Researcher: The target is a rhodanese-like domain-containing protein from Ruminobacter sp.: MESLDFWNELVSFVGRHPIISLLWAITLGYTVYYQIVIWRDGLKLLNSKNAIEMYNHDKAVLVDVRDIGEYSNGHLAGSVSVSSKDLLELKFSQVERFKDKIVVVVGKGYDDLVAYKCAKCLKKGGYKSVILNGGMQEWTMNNYPVVKG

The starting design is a 94-residue minibinder: SDTAKKDAEIFKILVEIELAALARLKRDARERRRFAERAGDDDDLARVDEIEEAIRISEGLIALQLILGPETLGPDAGPVIAELTERLAELIAQ

Co-folded model of the target and the binder:
Amino acid sequence: MESLDFWNELVSFVGRHPIISLLWAITLGYTVYYQIVIWRDGLKLLNSKNAIEMYNHDKAVLVDVRDIGEYSNGHLAGSVSVSSKDLLELKFSQVERFKDKIVVVVGKGYDDLVAYKCAKCLKKGGYKSVILNGGMQEWTMNNYPVVKG
Amino acid sequence: SDTAKKDAEIFKILVEIELAALARLKRDARERRRFAERAGDDDDLARVDEIEEAIRISEGLIALQLILGPETLGPDAGPVIAELTERLAELIAQ
Repeated sequence: MESLDFWNELVSFVGRHPIISLLWAITLGYTVYYQIVIWRDGLKLLNSKNAIEMYNHDKAVLVDVRDIGEYSNGHLAGSVSVSSKDLLELKFSQVERFKDKIVVVVGKGYDDLVAYKCAKCLKKGGYKSVILNGGMQEWTMNNYPVVKG
Repeated sequence: SDTAKKDAEIFKILVEIELAALARLKRDARERRRFAERAGDDDDLARVDEIEEAIRISEGLIALQLILGPETLGPDAGPVIAELTERLAELIAQ
């Protein structure tokens, strides 16, 4: 069916069957609305390999939201220690210089609620934020290098 | 007749579009729930519950379209409606 022929047949169908056409439009609109909602609010996970690649190409910054003691005892090379308290209070002074980049939030491990909430707060602040899948737990399990200090 | 067959074909395409949209939403809601459960975020879980309720409402609205189909489109649509009903049932079961 050619696109013009389909359009003409669709218009005729709507004319012949206005009630079911309206029900269809409402249903699709309702479904699409919630698709937009879940897409807009969703946070994405980024695996270690892709995080390294994006960092090396200057597309992303690695932001470690763990306690400063945990950061000093071992962190990703090139990652920046940022206060989770500041991010949770929507204070972005420590990350303002990274507004143009994707902010990869580094937490303790897979089920790090603080890292998740920091990423959500960053998204509310207009940042493009994702979470490093598995945080420092997966990073060290894969024997990737860490830096002290 | 020829018009009734064309109407059944158009109806099938329209329902296939909304089934695809709903399948995508259902997939994304499942992934969002797994993530929220891993993170222990009760507020996000409540939001996922709302989205899953919206999915159930959309399933019901599609079912309503299929129930209204025979009277609206006539008997030539019967095989199309039967096929789409089975596909909706498969989607609901996921």

Where do they meet?

Modeller: Two binder helices lie along a largely hydrophobic, helical stretch of the target, running from F6 to I38. The end of the first binder helix and the following loop reach the target's L45 and Y116. All structures and binding effects here are computed, with no experimental measurement behind them. Each mutant is compared with the parent, meaning the best design so far, and changes always refer to the binder.

Researcher: D44K/L64D: keep or toss, binding-wise?

Modeller: Predicted binding is about the same, so the parent stays. In the second helix, K44 trades a hydrogen bond to the target's Y116 for a salt bridge and a backbone hydrogen bond with the target's D41, which may compensate. D64 largely gives up leucine's contact with the target's L23.

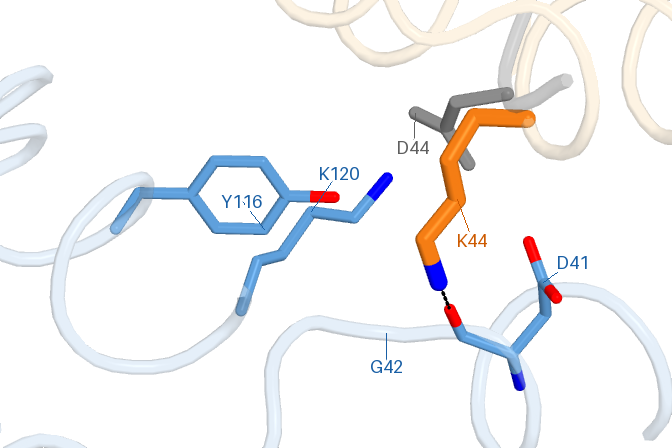
D44K near target D41, G42, Y116 and K120, with the old side chain gray, the new one orange and target residues blue. Dashes in these pictures mark polar contacts in a single prediction; some don't hold up in repeat predictions, and the text doesn't count them.

Researcher: I'm worried L61Q/L64S might wreck binding. Should I be?

Modeller: No, the prediction hardly moves, and the parent stands. Q61 still rests against the target's T27 and adds a hydrogen bond to it. The small S64 only grazes the target's L23, again suggesting that contact matters little.

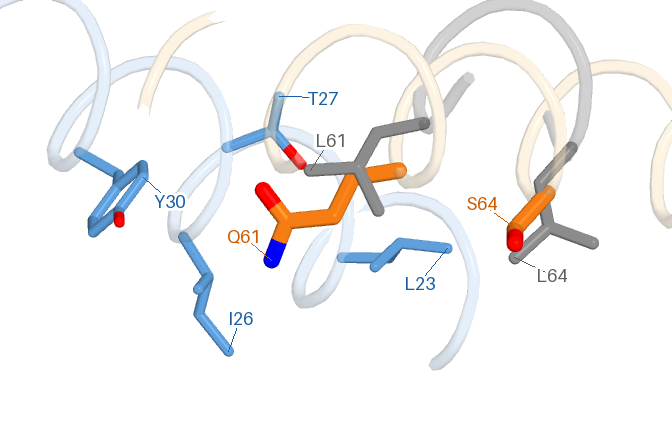
L61Q/L64S beside target L23, I26, T27 and Y30.

Researcher: Does I62Q/L64Y cost us anything in binding?

Modeller: No predicted cost, but no gain to carry forward. Q62 reaches the target's T27, which isoleucine only brushed, and Y64 takes over leucine's contact with the target's L23. Position 64 seems to accept very different sizes.

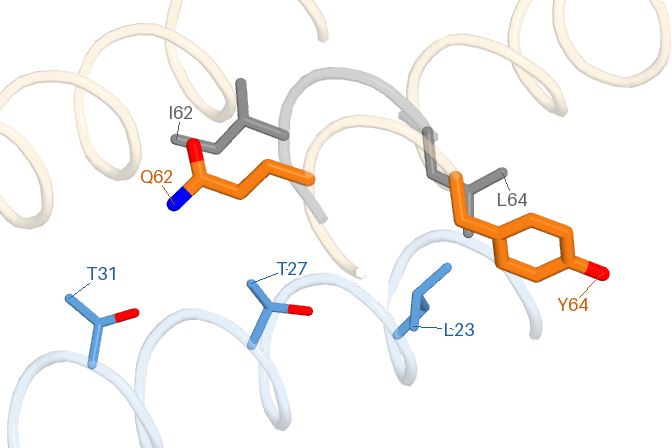
I62Q/L64Y beside target L23, T27 and T31.

Researcher: Keep or toss L14Y/A39F?

Modeller: Keep; predicted binding improves, and this becomes the parent. Both changes are in the first helix. Y14 retains leucine's contacts with the target's L10, F13 and W24 and adds a hydrogen bond to its S21. Where alanine touched only the target's Y116, F39 also reaches L45, D111 and D112. Next door, the binder's R38 gains hydrogen bonds to the target's N133 and Y110 backbone. Either change could be responsible.

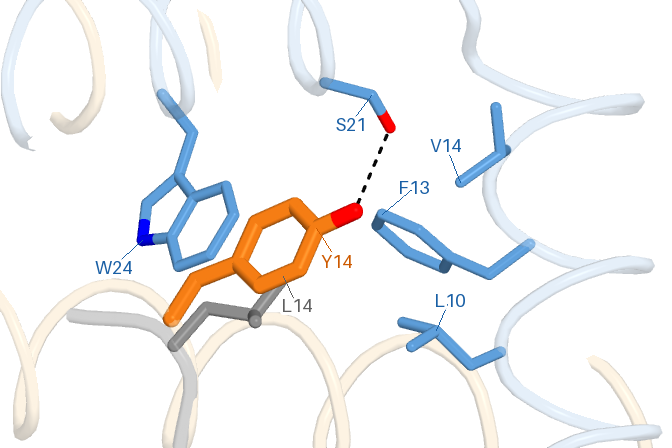
L14Y among target L10, F13, V14, S21 and W24.

Researcher: Should I worry about R24M/Q65F?

Modeller: No, modelled binding is about level, so we stay with the parent. M24 keeps arginine's contact with the target's Q35 and adds W39. F65 cannot make glutamine's hydrogen bond to the target's T27, but lies against its L23 and W24. Nonpolar contact may offset the lost bond.

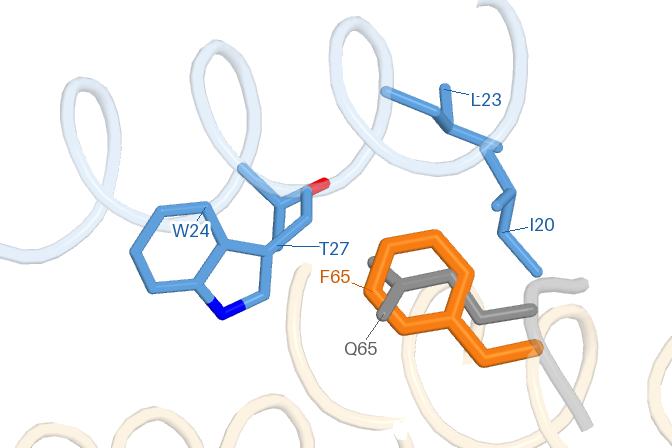
Q65F near target I20, L23, W24 and T27.

Researcher: Does D41S/L64I cost any binding?

Modeller: Binding is expected to hold, leaving the parent in place. In the binder's loop, S41 loses aspartate's salt bridge to the target's K120 and its contact with L113, but still touches Y116. I64 meets the target's L23 as leucine did. The salt bridge looks dispensable.

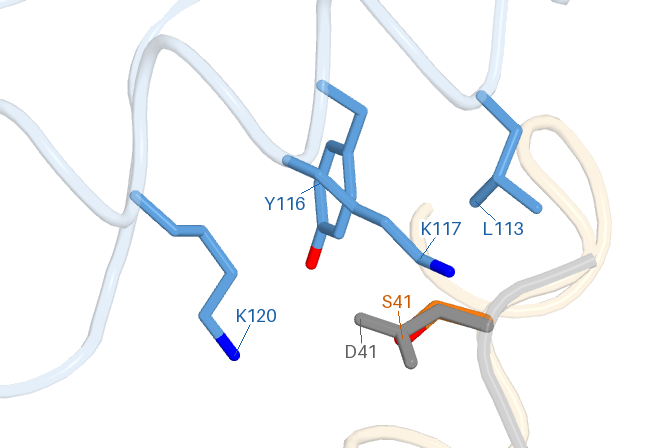
D41S near target L113, Y116, K117 and K120.

Researcher: Y14L/R24T: keep or toss?

Modeller: Either, as predicted binding is much the same; the parent stays. Restoring L14 removes the hydrogen bond to the target's S21 while preserving contact with L10, F13 and W24. T24 scarcely reaches the target's Q35. This suggests the earlier gain owes more to F39 than to Y14.

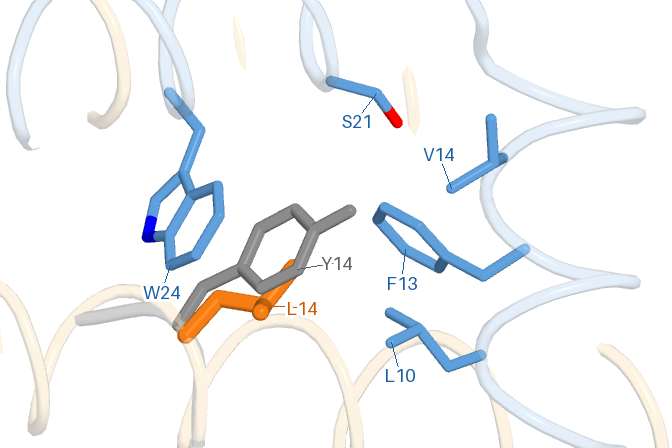
Y14L among target L10, F13, V14, S21 and W24.

Researcher: Could R24K/I57L wreck binding?

Modeller: It seems to leave modelled binding alone, so the parent is unchanged. K24 keeps the positive charge and the contact with the target's Q35, also reaching W39. L57 sits against the target's Y30 just as isoleucine did. Both swaps preserve the chemistry.

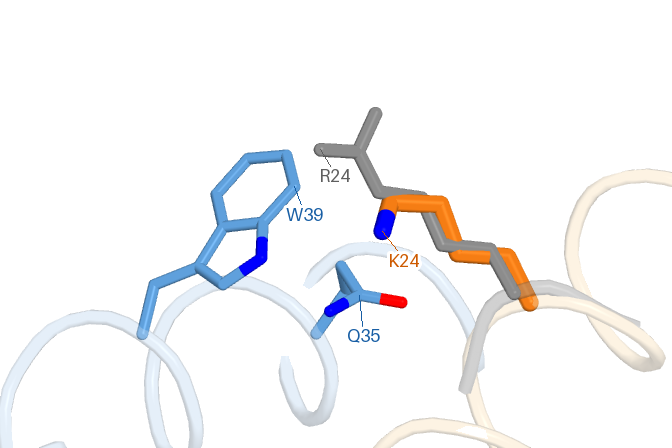
R24K beside target Q35 and W39.

Researcher: Is there a price for R32N/D41L?

Modeller: Yes, predicted binding weakens, and we drop it. The shorter N32 keeps the target's I38 but no longer reaches the target's D41. The binder's L41 loses the target's Y116 and K120 and hardly meets L113, while the binder's R38 loses its hydrogen bond to the target's N133. Since S41 also lacked the salt bridge, wider loosening around this end is a likelier cause, though neither change is isolated.

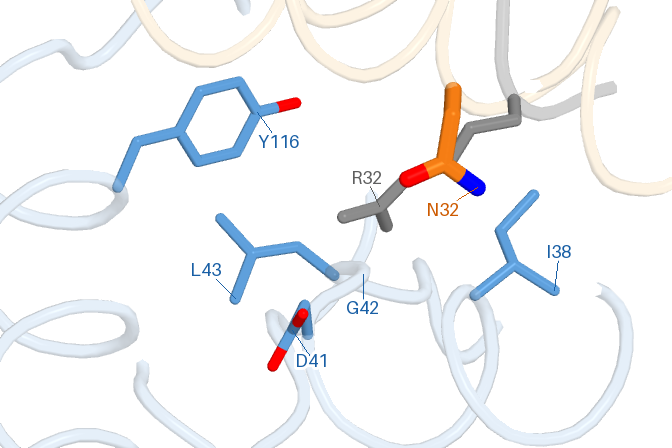
R32N near target I38, D41, G42, L43 and Y116.

Researcher: Keep or toss D7E/R24I?

Modeller: It is a predicted tie, so the parent remains. E7, early in the first helix, preserves aspartate's salt bridge to the target's R16, hydrogen bond to H17 and contact with F13. Either acid apparently fits. I24 nearly loses touch with the target's Q35, with no evident penalty.

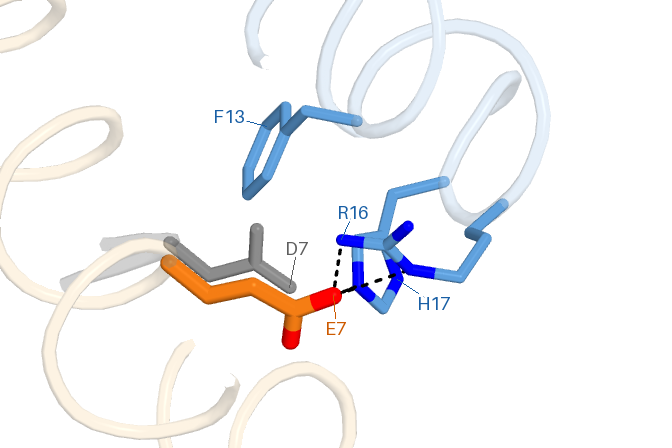
D7E beside target F13, R16 and H17.

Researcher: I'm worried about D7L/I62A. Should I be?

Modeller: Yes, binding is predicted to worsen, so it is discarded. L7 still touches the target's F13 but can make neither the salt bridge to R16 nor the hydrogen bond to H17. A62 gives up only a marginal contact with the target's T27. Losing the acid is the likelier cause, although alanine could also affect the binder's own packing.

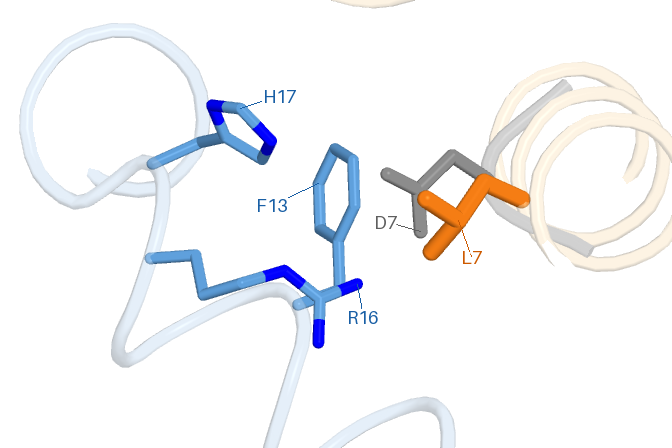
D7L beside target F13, R16 and H17.

Researcher: Does L61Q/Q65D cost us anything?

Modeller: Computed binding holds, and so does the parent. Q61 keeps leucine's contact with the target's T27. The shorter D65 loses the hydrogen bond to that threonine and mostly withdraws from the target's I20 and L23. This part of the second helix seems forgiving.

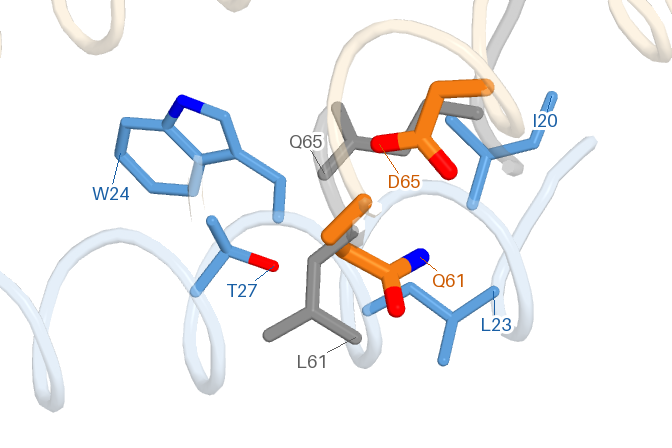
L61Q/Q65D near target I20, L23, W24 and T27.

Researcher: I10T/F35L: keep or toss?

Modeller: Keep; binding is predicted to improve, making this the new parent. T10 stays against the target's L10 and F13 but leaves E9. L35 retains phenylalanine's contact with the target's L45 and adds Y116. Smaller side chains may let the first helix settle better, but these modest shifts don't establish why, or which change helps.

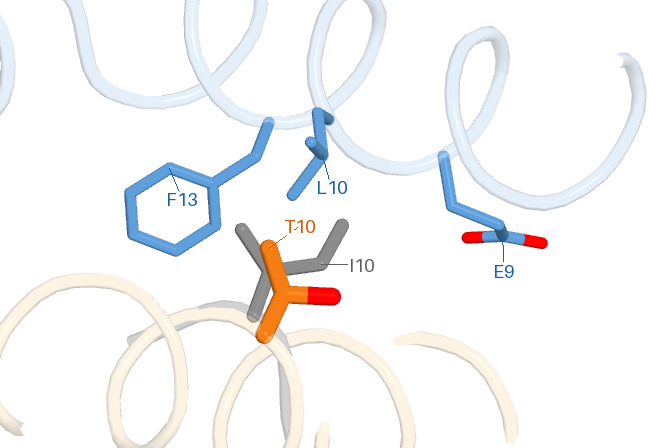
I10T beside target E9, L10 and F13.

Researcher: Might T3I/F39E wreck binding?

Modeller: Yes, predicted binding falls sharply, and it is rejected. I3 touches the target's R16 as threonine did. E39, however, loses the ring's contacts with the target's L45, D112 and I131, and puts a negative charge beside its D111. The binder's R38 also lets go of the target's Y110. Lost packing and repulsion at position 39 probably account for most of the drop.

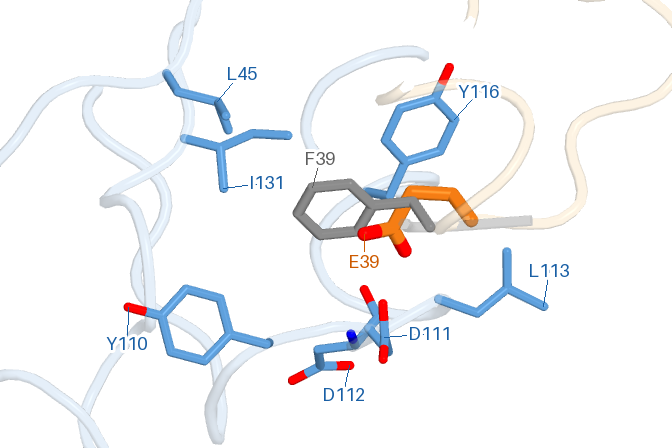
F39E among target L45, Y110, D111, D112, L113, Y116 and I131.

Researcher: Do we lose anything with E18W/L64V?

Modeller: Yes, modelled binding is weaker, so we keep the parent. Glutamate hydrogen-bonded to the target's W24; the bulky W18 instead contacts its T27 and L28 and bonds to T31. The binder's Q65 also loses the target's W24 and T27. V64 leaves the target's L23, but position 64 has been so tolerant that I suspect the tryptophan.

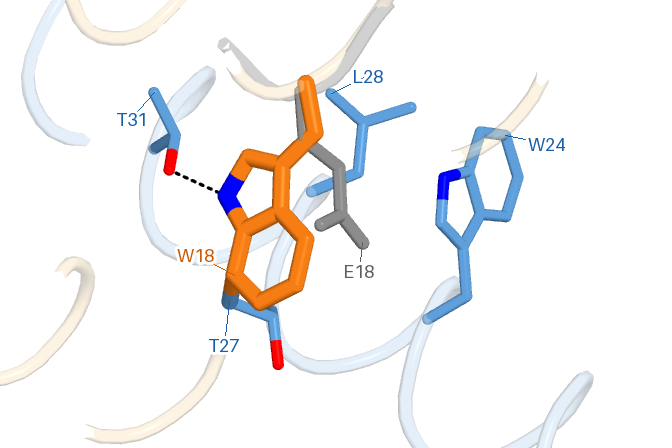
E18W near target W24, T27, L28 and T31.

Researcher: A29M/D43K: keep or toss?

Modeller: Toss; predicted binding is far worse. M29 presses against the target's I38, which alanine only skimmed, while the binder's D28 and R32 lose their contacts there. K43 reverses a charge that lay at the fringe of the target's K120, and makes no lasting contact. Crowding or repulsion could contribute, but the contacts don't explain so large a drop.

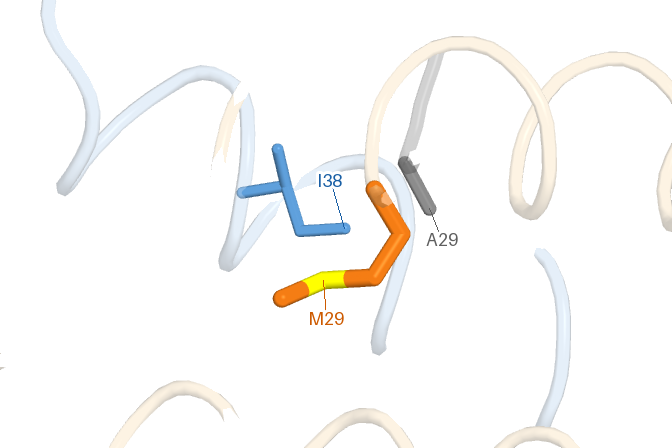
A29M beside target I38.

Researcher: Should Y14L/R32Q worry me?

Modeller: No, expected binding is about the same, and the parent stays. L14 loses tyrosine's hydrogen bond to the target's L10 backbone but keeps the same packing. Q32 leaves the target's I38 and D41 for G42 and a hydrogen bond to the L43 backbone, and removes a positive charge near its K120. Those effects may balance.

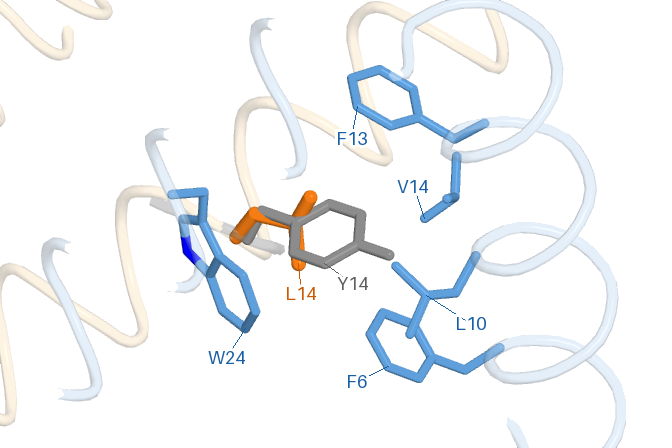
Y14L among target F6, L10, F13, V14 and W24.

Researcher: Which design is best overall?

Modeller: The one carrying I10T/L14Y/F35L/A39F, predicted to bind far better than the start, with a confidently modelled interface: SDTAKKDAETFKIYVEIELAALARLKRDARERRRLAERFGDDDDLARVDEIEEAIRISEGLIALQLILGPETLGPDAGPVIAELTERLAELIAQ

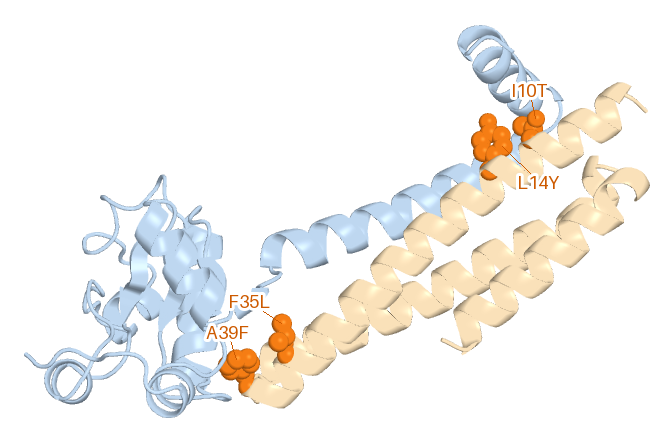
The whole final complex, with the target pale blue, the binder pale orange and side chains that differ from the start as orange spheres.

Researcher: So what does this target want from a binder?

Modeller: The predictions favor anchoring both ends of the first helix. At one end, they favor an acid at binder position 7, facing the target's R16 and H17. At the other, they favor phenylalanine at 39, against the target's L45, Y116 and I131, with R38 hydrogen-bonding alongside. Between them, leucine or tyrosine at 14 covers the target's L10, F13 and W24, and E18 bonds to that tryptophan. Threonine at 10 and leucine at 35 are favored as a pair. Binder positions 24, 61, 64 and 65 touch the target but accept varied chemistry.

The predictions argue against an acid at 39, beside the target's D111, and probably against a nonpolar residue at 7 or a bulky ring at 18, though each comes with a second change. They also disfavor the pairs R32N/D41L and, much more strongly, A29M/D43K.